# Editing a nanobody against a CARDB domain-containing protein

An exposed β-strand offers backbone hydrogen bonds that almost any extended peptide could make, so a binder must also suit the side chains around it. On this CARDB domain-containing protein from Longimonas, those were a mix of charged, aromatic and aliphatic groups, spread over two strands and nearby loops. Nobody measured binding here, and every structure and effect described came from a model that predicts structures.

Target sequence: MLSLLLLGGIGVGCGSDASSRSEDIEVRNFRYVEQPNGEREFTADVHNTGSEDIPIAQIEVSLFDETGAQMGTQHIEVEDIPSNGSRSFTQALAHDGPVGQARVNSVMVP

Starting nanobody sequence: QVQLVESGGGLVQPGGSLRLSCAASGITVSSVEVGWYRQAPGKQRELVARSDTGGSTDYADSVKGRFTISRDNDKSTVYLQMNSLKPEDTAVYYCNIIYYFGGGGWARESWGQGTQVTVSS

Structure prediction before any mutation:
């Protein structure tokens, strides 16, 4: 299992009314992974650049098929993200059919 | 859809050589990070060799000087040349490809089904 440090794009949900804590979350190394046994999953490192712990963050992932048409979205919850620290996640894909691309659409801190 | 098919594994005596191939379809191997991993019975999967998009390579200490990763863009194929094989190299070998997009912030990672390499006298 190889961890790569990459900077990801972060979308703030619903314009200017999003929590300022959401702006502290960076999703790094986001990957759509197809395992040898056929399992399909998402992985990433969720980094909190802020000075306060974040008890929970919700990451919305948009899924697109091989033609570029949107297939749906999936929400991923990540808990206990320490200030100036990171939390990794692995989450099974909850969608059928071939995935061409997946993107982090937004991050929300309730 | 990306598909990876490994071949070239088999039974070989200590000191022998094998060349593993990983045929990739649905992706251009010149634009991706490629790698070989292996998993022996009862052990965790470990990195063997990896080549980034810029062509820099990284090898596990246990295989340095004996194994060489390479790619042939015209054939969309990644290779692992394995020389001076030892019984400790016995494992299932997996091809791995990571395709980066969005300026490197997002990636698709694919694994092959694996090919068995057995080194025994």
């Amino acid at each position: 299992m190889l961890s790569l440090l990459l900077l990801g794009g972060i979308g703030v949900g619903c314009g200017s009314d999003a929590s300022s804590r959401s702006e502290d979350i960076e999703v790094r190394n986001f990957r759509y992974v197809e395992q040898p046994n056929g399992e399909r999953e998402f992985t990433a490192d969720v980094h909190n650049t802020g000075s306060e712990d974040i008890p929970i963050a919700q990451i919305e992932v948009s899924l697109f098929d091989e033609t570029g048409a949107q297939m749906g979205t999936q929400h991923i919850e990540v808990e206990d993200i320490p200030s100036n620290g990171s939390r990794s996640f692995t989450q099974a894909l909850a969608h059928d059919g071939p995935v061409g691309q997946a993107r982090v659409n937004s991050v929300m801190v309730p | 859809q990306v598909q990876l098919v490994e071949s070239g594994g088999g039974l070989v005596q200590p000191g022998g050589s094998l060349r593993l191939s990983c045929a990739a379809s649905g992706i251009t191997v010149s634009s991706v990070e490629v790698g070989w991993y292996r998993q022996a019975p009862g052990k965790q999967r470990e990195l063997v060799a990896r080549s980034d998009t810029g062509g820099s390579t990284d090898y596990a200490d246990s295989v340095k000087g004996r194994f060489t990763i390479s790619r042939d863009n015209d054939k969309s194929t990644v290779y692992l040349q394995m020389n001076s094989l030892k019984p400790e190299d016995t494992a299932v070998y997996y091809c791995n490809i990571i395709y980066y997009f969005g300026g490197g912030g997002w990636a698709r990672e694919s694994w092959g089904q694996g090919t068995q390499v057995t080194v025994s006298s």

Residues are numbered sequentially along each chain, without an antibody numbering scheme. In the starting model, the nanobody's CDR3 and following framework paired backbone to backbone with the target strand around Tyr32 and Glu34, while framework Arg45, Tyr94 and Trp111 rested on target Pro36. A script chose the edits, all in the nanobody. Each candidate was compared with the parent sequence, the best design up to that point.

## p.Glu109Tyr

CDR3 Glu109 formed a salt bridge with target Arg31, lay against Val33 and paired its backbone with Tyr32 and Glu34. With tyrosine there, computed binding went down sharply, and the model could not place the nanobody reliably. Tyrosine can make the same backbone bonds, so the missing charge or added bulk was the likelier cause.

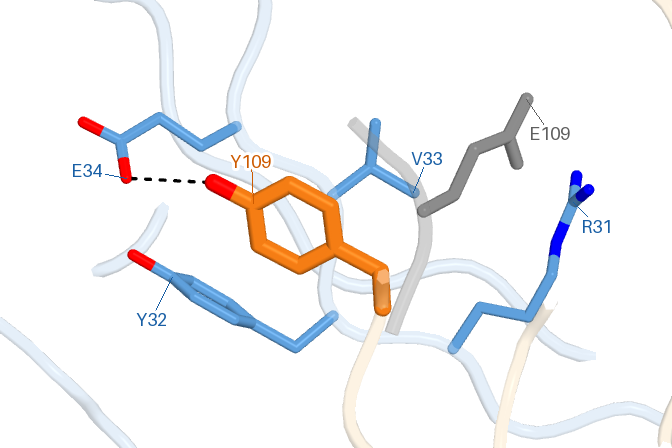
p.Glu109Tyr beside target Arg31, Tyr32, Val33 and Glu34, with the old side chain gray, the new one orange and target residues blue. Throughout, dashed lines are the polar contacts of just the one model drawn; some don't hold up in repeat predictions, and the text doesn't count them.

## p.Tyr100Ser + p.Phe101His

In CDR3, Tyr100 grazed target Arg31 and Phe101 rested on target Gln101. Replacing both left computed binding about level. Neither new residue kept a steady contact, suggesting that the two original rings were dispensable in this setting.

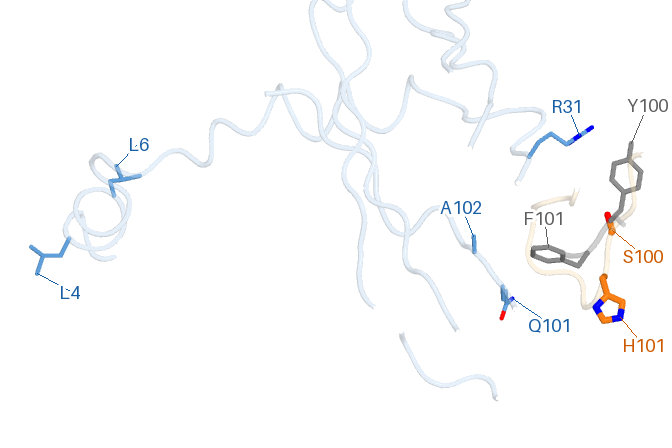
p.Tyr100Ser + p.Phe101His, with target Arg31, Gln101 and Ala102.

## p.Ser110Arg

CDR3 Ser110 only brushed target Glu34. Arginine brought computed binding down and left the docking uncertain. An opposite charge near the glutamate was not enough; the long side chain may have been hard to fit beside the paired strands.

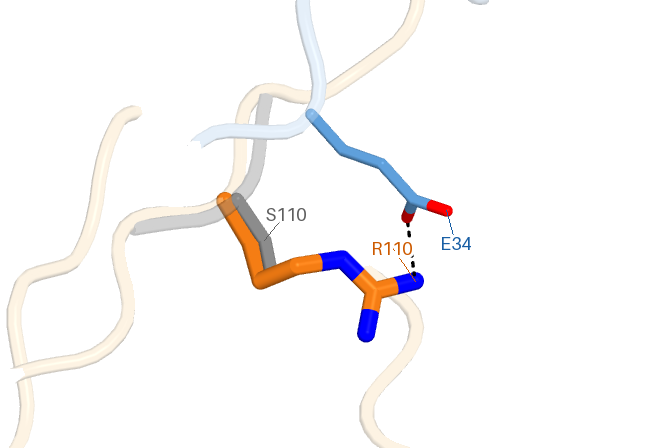
p.Ser110Arg near target Glu34.

## p.Tyr100Val + p.Glu109Arg

This candidate changed both Tyr100, at the edge of target Arg31, and Glu109, its salt-bridge partner. Computed binding went far down, with no dependable pose. Repulsion between the new arginine and Arg31 was a plausible cause, though the valine's share could not be separated.

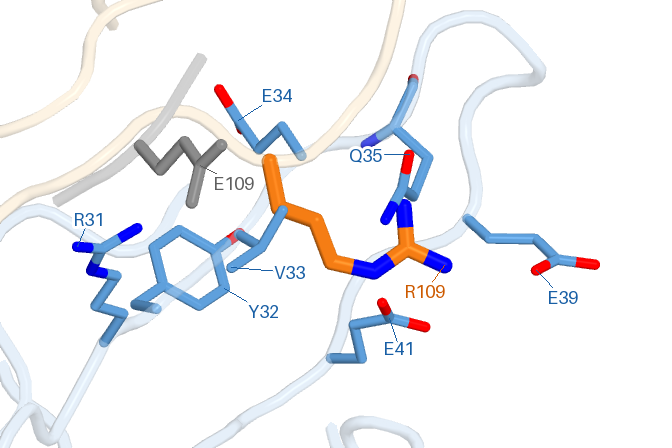
p.Glu109Arg laid onto the parent's pose, with target Arg31 through Gln35, Glu39 and Glu41.

## p.Val32Pro + p.Gly105Asn

CDR1 Val32 had no steady target contact, and CDR3 Gly105 just reached target Phe30. Computed binding went up by a large margin, and this candidate became the parent sequence.

Pro32 still made no lasting contact and Asn105 only skimmed Phe30, so their contacts did not explain the gain. Both edits restrict backbone freedom and may have favored a suitable loop shape, but neither was tested alone.

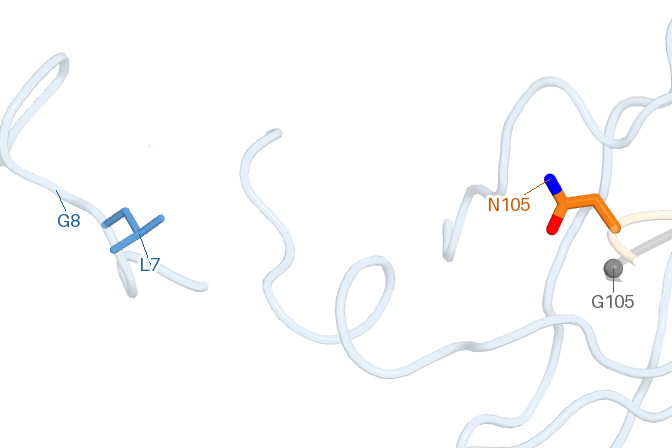
p.Gly105Asn, with target Leu7 and Gly8.

## p.Tyr100His

Nanobody Tyr100, still only grazing target Arg31, was now changed by itself. Computed binding went down steeply. His100 had no stable contact, and framework Arg45 lost its packing on target Pro36. The complex may have shifted, but the contacts did not explain why histidine was costly when serine had been tolerated in an earlier parent, alongside p.Phe101His.

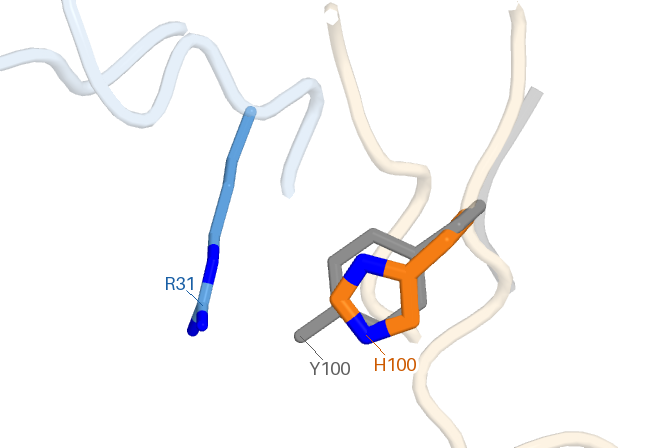
p.Tyr100His near target Arg31.

## p.Tyr100Trp + p.Arg108Val

Besides Tyr100 and its slight touch on target Arg31, this candidate changed CDR3 Arg108, which lay on target Tyr32, formed a salt bridge with Glu34 and hydrogen-bonded to the Val99 backbone. Computed binding went down heavily, and no convincing pose emerged. Valine could replace neither polar interaction, though the larger ring at 100 may also have mattered.

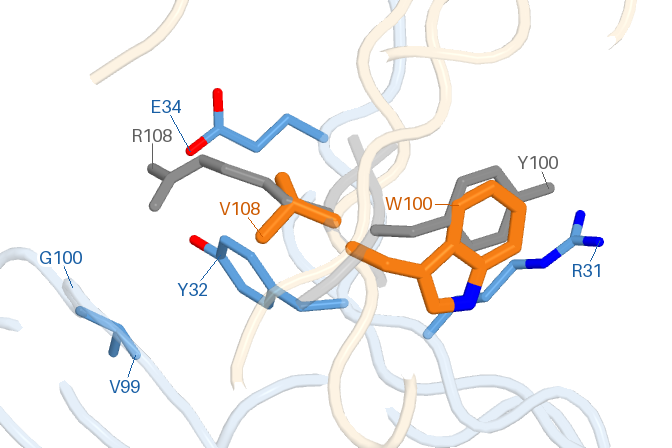
p.Tyr100Trp + p.Arg108Val, with target Arg31, Tyr32, Glu34, Val99 and Gly100.

## p.Ile98Phe

CDR3 Ile98 made marginal contact with target Arg31. Phenylalanine left computed binding essentially unchanged. The ring did settle against the arginine, but this fuller contact brought no net benefit, and the edit was not kept.

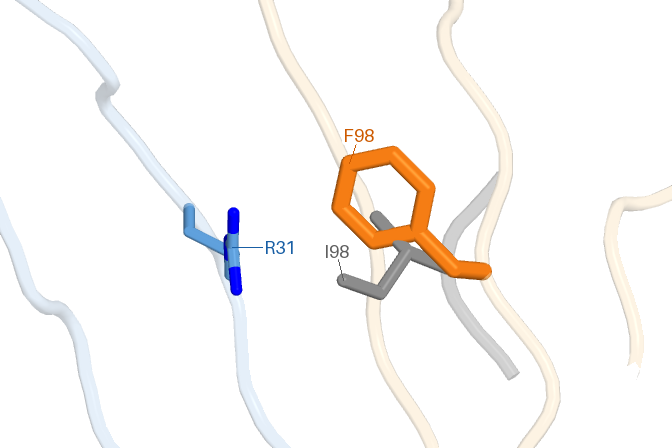
p.Ile98Phe beside target Arg31.

## p.Trp106His

In this parent sequence, CDR3 Trp106 lay across target Gly100, Gln101 and Ala102. With histidine, computed binding went down a long way and the pose became unreliable. The smaller, more polar ring probably could not cover the surface that the indole had buried.

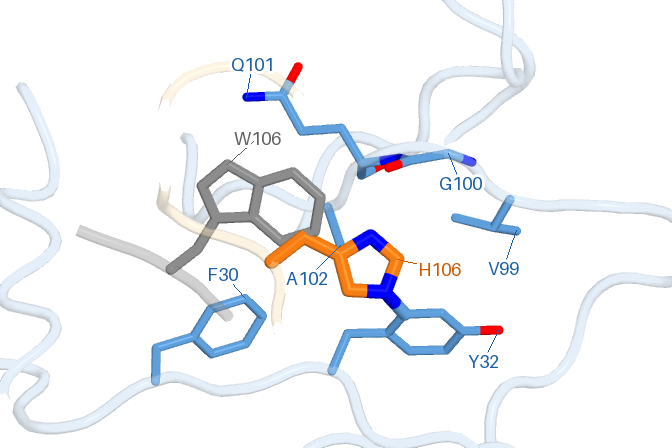
p.Trp106His, with target Phe30, Tyr32 and Val99 through Ala102.

## p.Arg108Asn

Nanobody Arg108, which engaged target Tyr32, Glu34 and the Val99 backbone, was shortened to asparagine. Computed binding went up, and the edit joined p.Val32Pro and p.Gly105Asn in the parent sequence.

Asn108 gave up those contacts for a hydrogen bond to the backbone of target Gly100. Nanobody Phe101 now rested on target Gln101, while Trp106 left that residue and gained Arg103. A short polar side chain may have let CDR3 seat better along this second strand, outweighing the lost salt bridge.

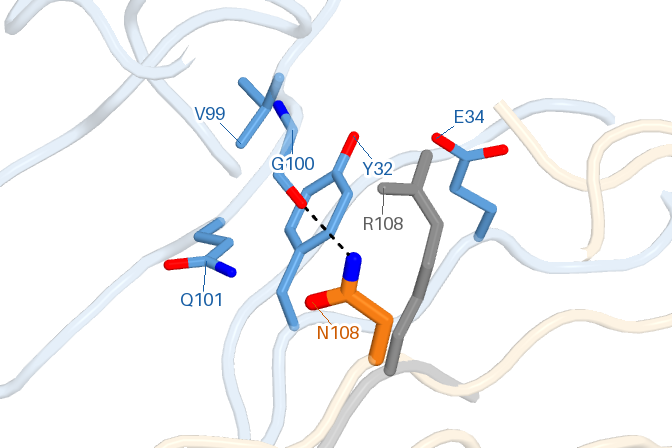
p.Arg108Asn, with target Tyr32, Glu34, Val99, Gly100 and Gln101.

## p.Ser30Arg + p.Asn108Arg

CDR1 Ser30 had no regular target contact, while Asn108 bonded to the target Gly100 backbone. Arginine at both positions sent computed binding down.

Arg30 found no partner, and Arg108 resumed its old contacts. Nanobody Phe101 left target Gln101, and Trp106 regained that residue while losing target Phe30. Undoing the previous gain could account for the decline, without showing what Arg30 did.

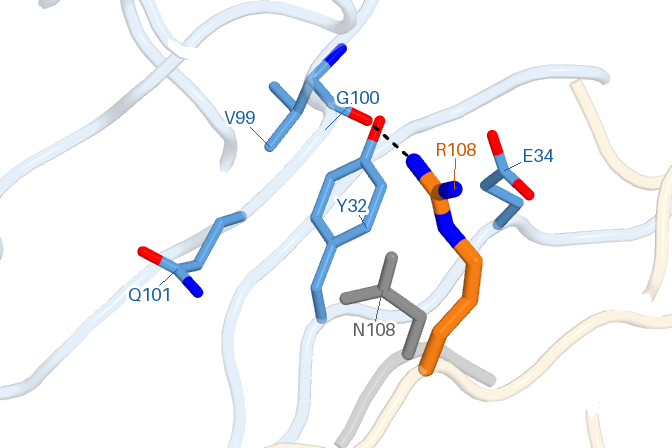
p.Asn108Arg, with target Tyr32, Glu34, Val99, Gly100 and Gln101.

## p.Gly104Ala

CDR3 Gly104 made no consistent contact with the target. Computed binding held steady with alanine. The new residue also stayed clear, and the loop apparently had room for a methyl group.

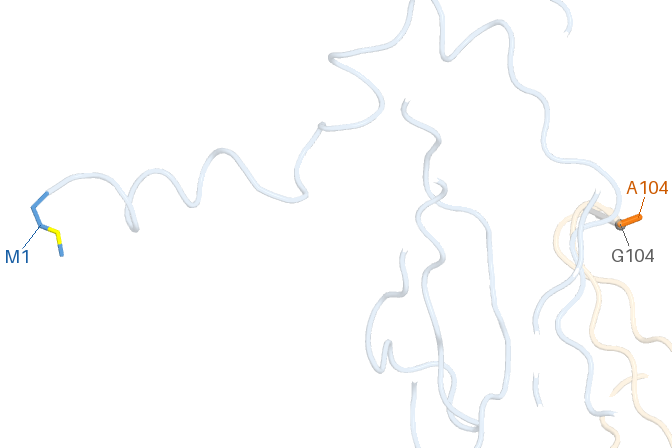
p.Gly104Ala, with target Met1.

## p.Ile98Trp

Nanobody Ile98, lightly touching target Arg31, became tryptophan. Computed binding went down severely, and the model found no trustworthy placement. Since phenylalanine had been tolerated in the previous parent, the indole may have exceeded the space available.

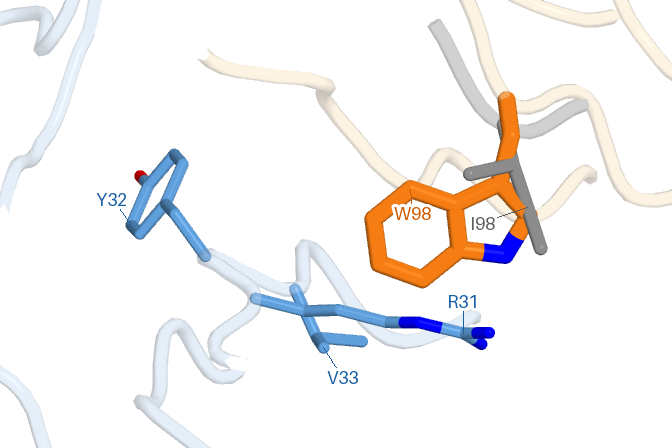
p.Ile98Trp laid onto the parent's pose, with target Arg31, Tyr32 and Val33.

## p.Gly102Glu + p.Asn108Arg

CDR3 Gly102 had no steady partner, and Asn108 held the target Gly100 backbone. With both changed, computed binding stayed about the same, so the parent sequence was retained.

Glu102 hydrogen-bonded to target Gln101 and formed a salt bridge with Arg103. Arg108 recovered its former contacts, and nanobody Ser110 bonded to target Glu34. Nanobody Phe101 lost target Gln101, while Trp106 moved back to it from Arg103. The glutamate may have offset the cost of restoring arginine.

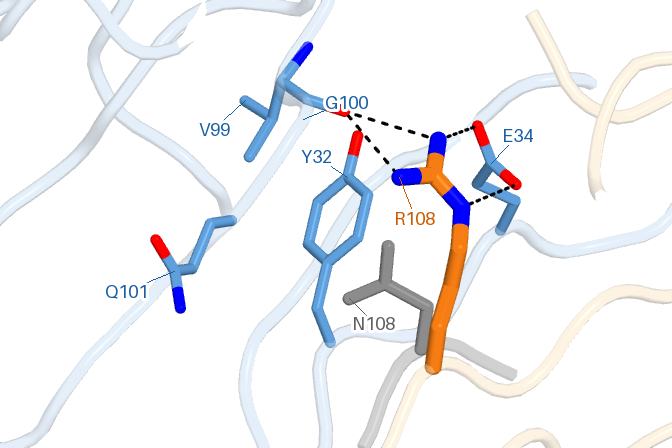
p.Asn108Arg among target Tyr32, Glu34, Val99, Gly100 and Gln101.

## p.Ala107Gln

CDR3 Ala107 paired its backbone with target Tyr32. Glutamine drove computed binding far down. Yet Gln107 kept that pairing, added another with target Phe30, and both hydrogen-bonded to and lay against Arg31. These contacts did not explain the loss, although the longer side chain might have disturbed the arginine that Glu109 also engaged.

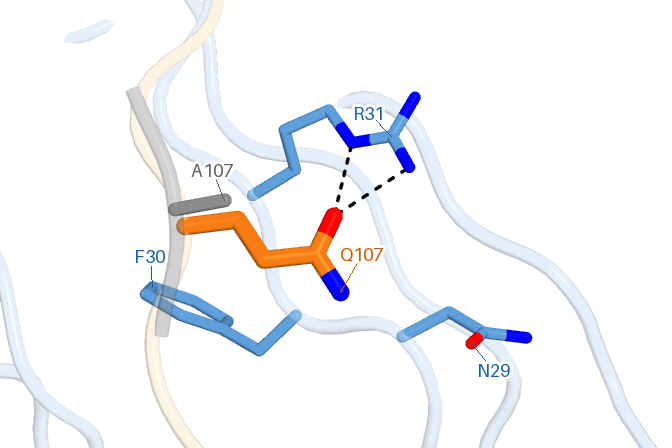
p.Ala107Gln, with target Asn29, Phe30 and Arg31.

## p.Tyr100Trp + p.Glu109Val

Nanobody Tyr100 skirted target Arg31, while Glu109 neutralized it and paired with the target strand. For this double edit, computed binding went down greatly and the pose was unresolved. Loss of the carboxylate fitted the other results at 109, but Trp100 could also have contributed.

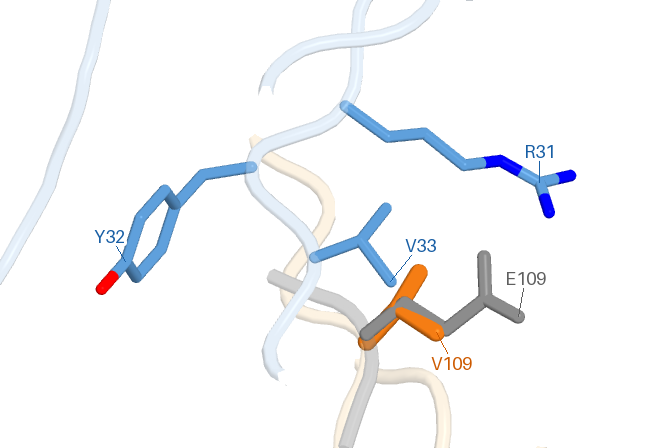
p.Glu109Val laid onto the parent's pose, with target Arg31, Tyr32 and Val33.

## p.Ile98Leu + p.Asn108Met

Nanobody Ile98 brushed target Arg31, and Asn108 bonded to the Gly100 backbone. Computed binding went down sharply. Leu98 rested on Arg31 and Met108 on target Tyr32 and Gly100, but the hydrogen bond was gone. Nonpolar packing may have been a poor substitute, although the two edits could not be disentangled.

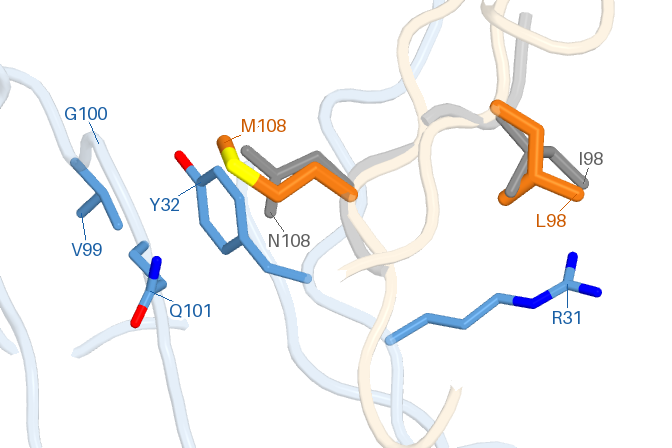
p.Ile98Leu + p.Asn108Met, with target Arg31, Tyr32, Val99, Gly100 and Gln101.

## p.Asn108Val

Here Asn108, with its bond to the target Gly100 backbone, was the only residue changed. Valine took computed binding far down.

Val108 scarcely reached target Tyr32. Nanobody Trp106 gained packing on target Gln101 and Ala102, and Ala107 on Arg31. However, nanobody Gln1, Arg45 and Phe101 lost their contacts with target Glu66, Pro36 and Gln101, respectively. Both asparagine and arginine had bonded to the target backbone from this position, which suggested that such a bond helped hold the wider interface in place.

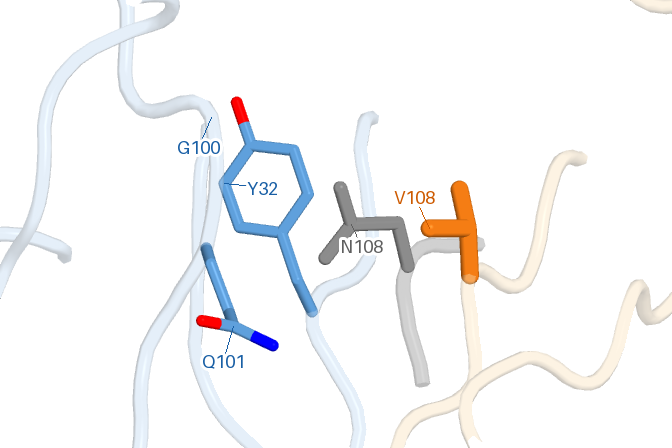
p.Asn108Val, with target Tyr32, Gly100 and Gln101.

## p.Gly102Glu + p.Gly104Asn

Neither of these CDR3 glycines had a lasting target contact. Replacing both made no appreciable difference to computed binding. Glu102 again formed a salt bridge with target Arg103, while Asn104 found no steady partner. The ion pair may have been too exposed to add much, and the edits were not kept.

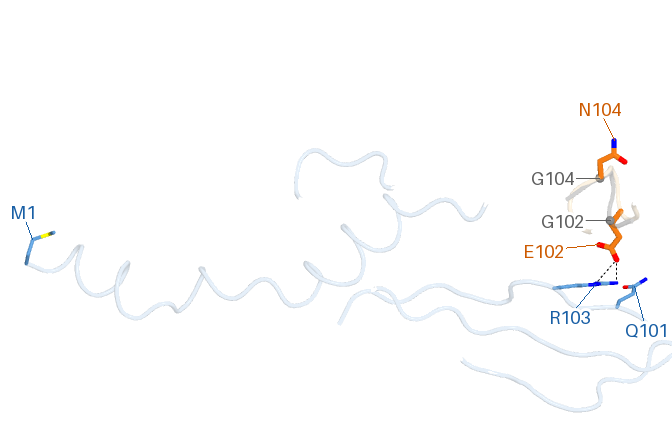
p.Gly102Glu + p.Gly104Asn, with target Met1, Gln101 and Arg103.

## The best design: p.Val32Pro + p.Gly105Asn + p.Arg108Asn

With these edits, computed binding was far above that of the starting nanobody, although the predicted interface was only moderately confident.

Final nanobody sequence: QVQLVESGGGLVQPGGSLRLSCAASGITVSSPEVGWYRQAPGKQRELVARSDTGGSTDYADSVKGRFTISRDNDKSTVYLQMNSLKPEDTAVYYCNIIYYFGGGNWANESWGQGTQVTVSS

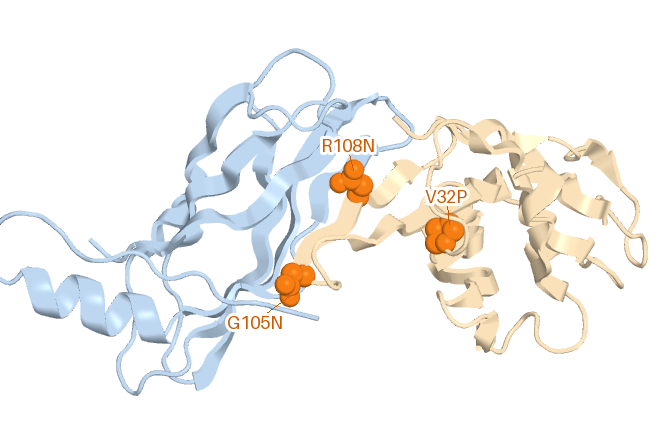
The final complex, with the target pale blue, the nanobody pale orange and the side chains that differ from the start as orange spheres.

## What this target wants from a binder

The predictions favored a binder that extended the target's sheet, with Ala107, Glu109 and Trp111 pairing along the backbone at target Tyr32 and Glu34. Framework Arg45, Tyr94 and Trp111 covered target Pro36, and Gln1 reached Glu34 and Glu66. Those framework residues were never edited, so their importance remained untested.

Within CDR3, the models preferred glutamate at 109, opposite target Arg31, and a large aromatic at 106, where tryptophan finally lay on target Phe30, Arg103 and Val104. Position 108 suited a polar side chain able to bond to the target backbone at Val99 or Gly100, with asparagine ahead of arginine. Small residues were preferred at 107 and 110, on one substitution each. Nanobody Pro32 and Asn105 were favored as a pair, possibly for loop shape, while 102 and 104 tolerated the changes tried.

The predictions argued against removing the charge at 109, shrinking the ring at 106, putting a nonpolar residue at 108, or placing tryptophan at 98 or histidine at 100. Extra contacts alone were a poor guide, since neither added packing on target Arg31 nor a new salt bridge to Arg103 came with a rise in computed binding.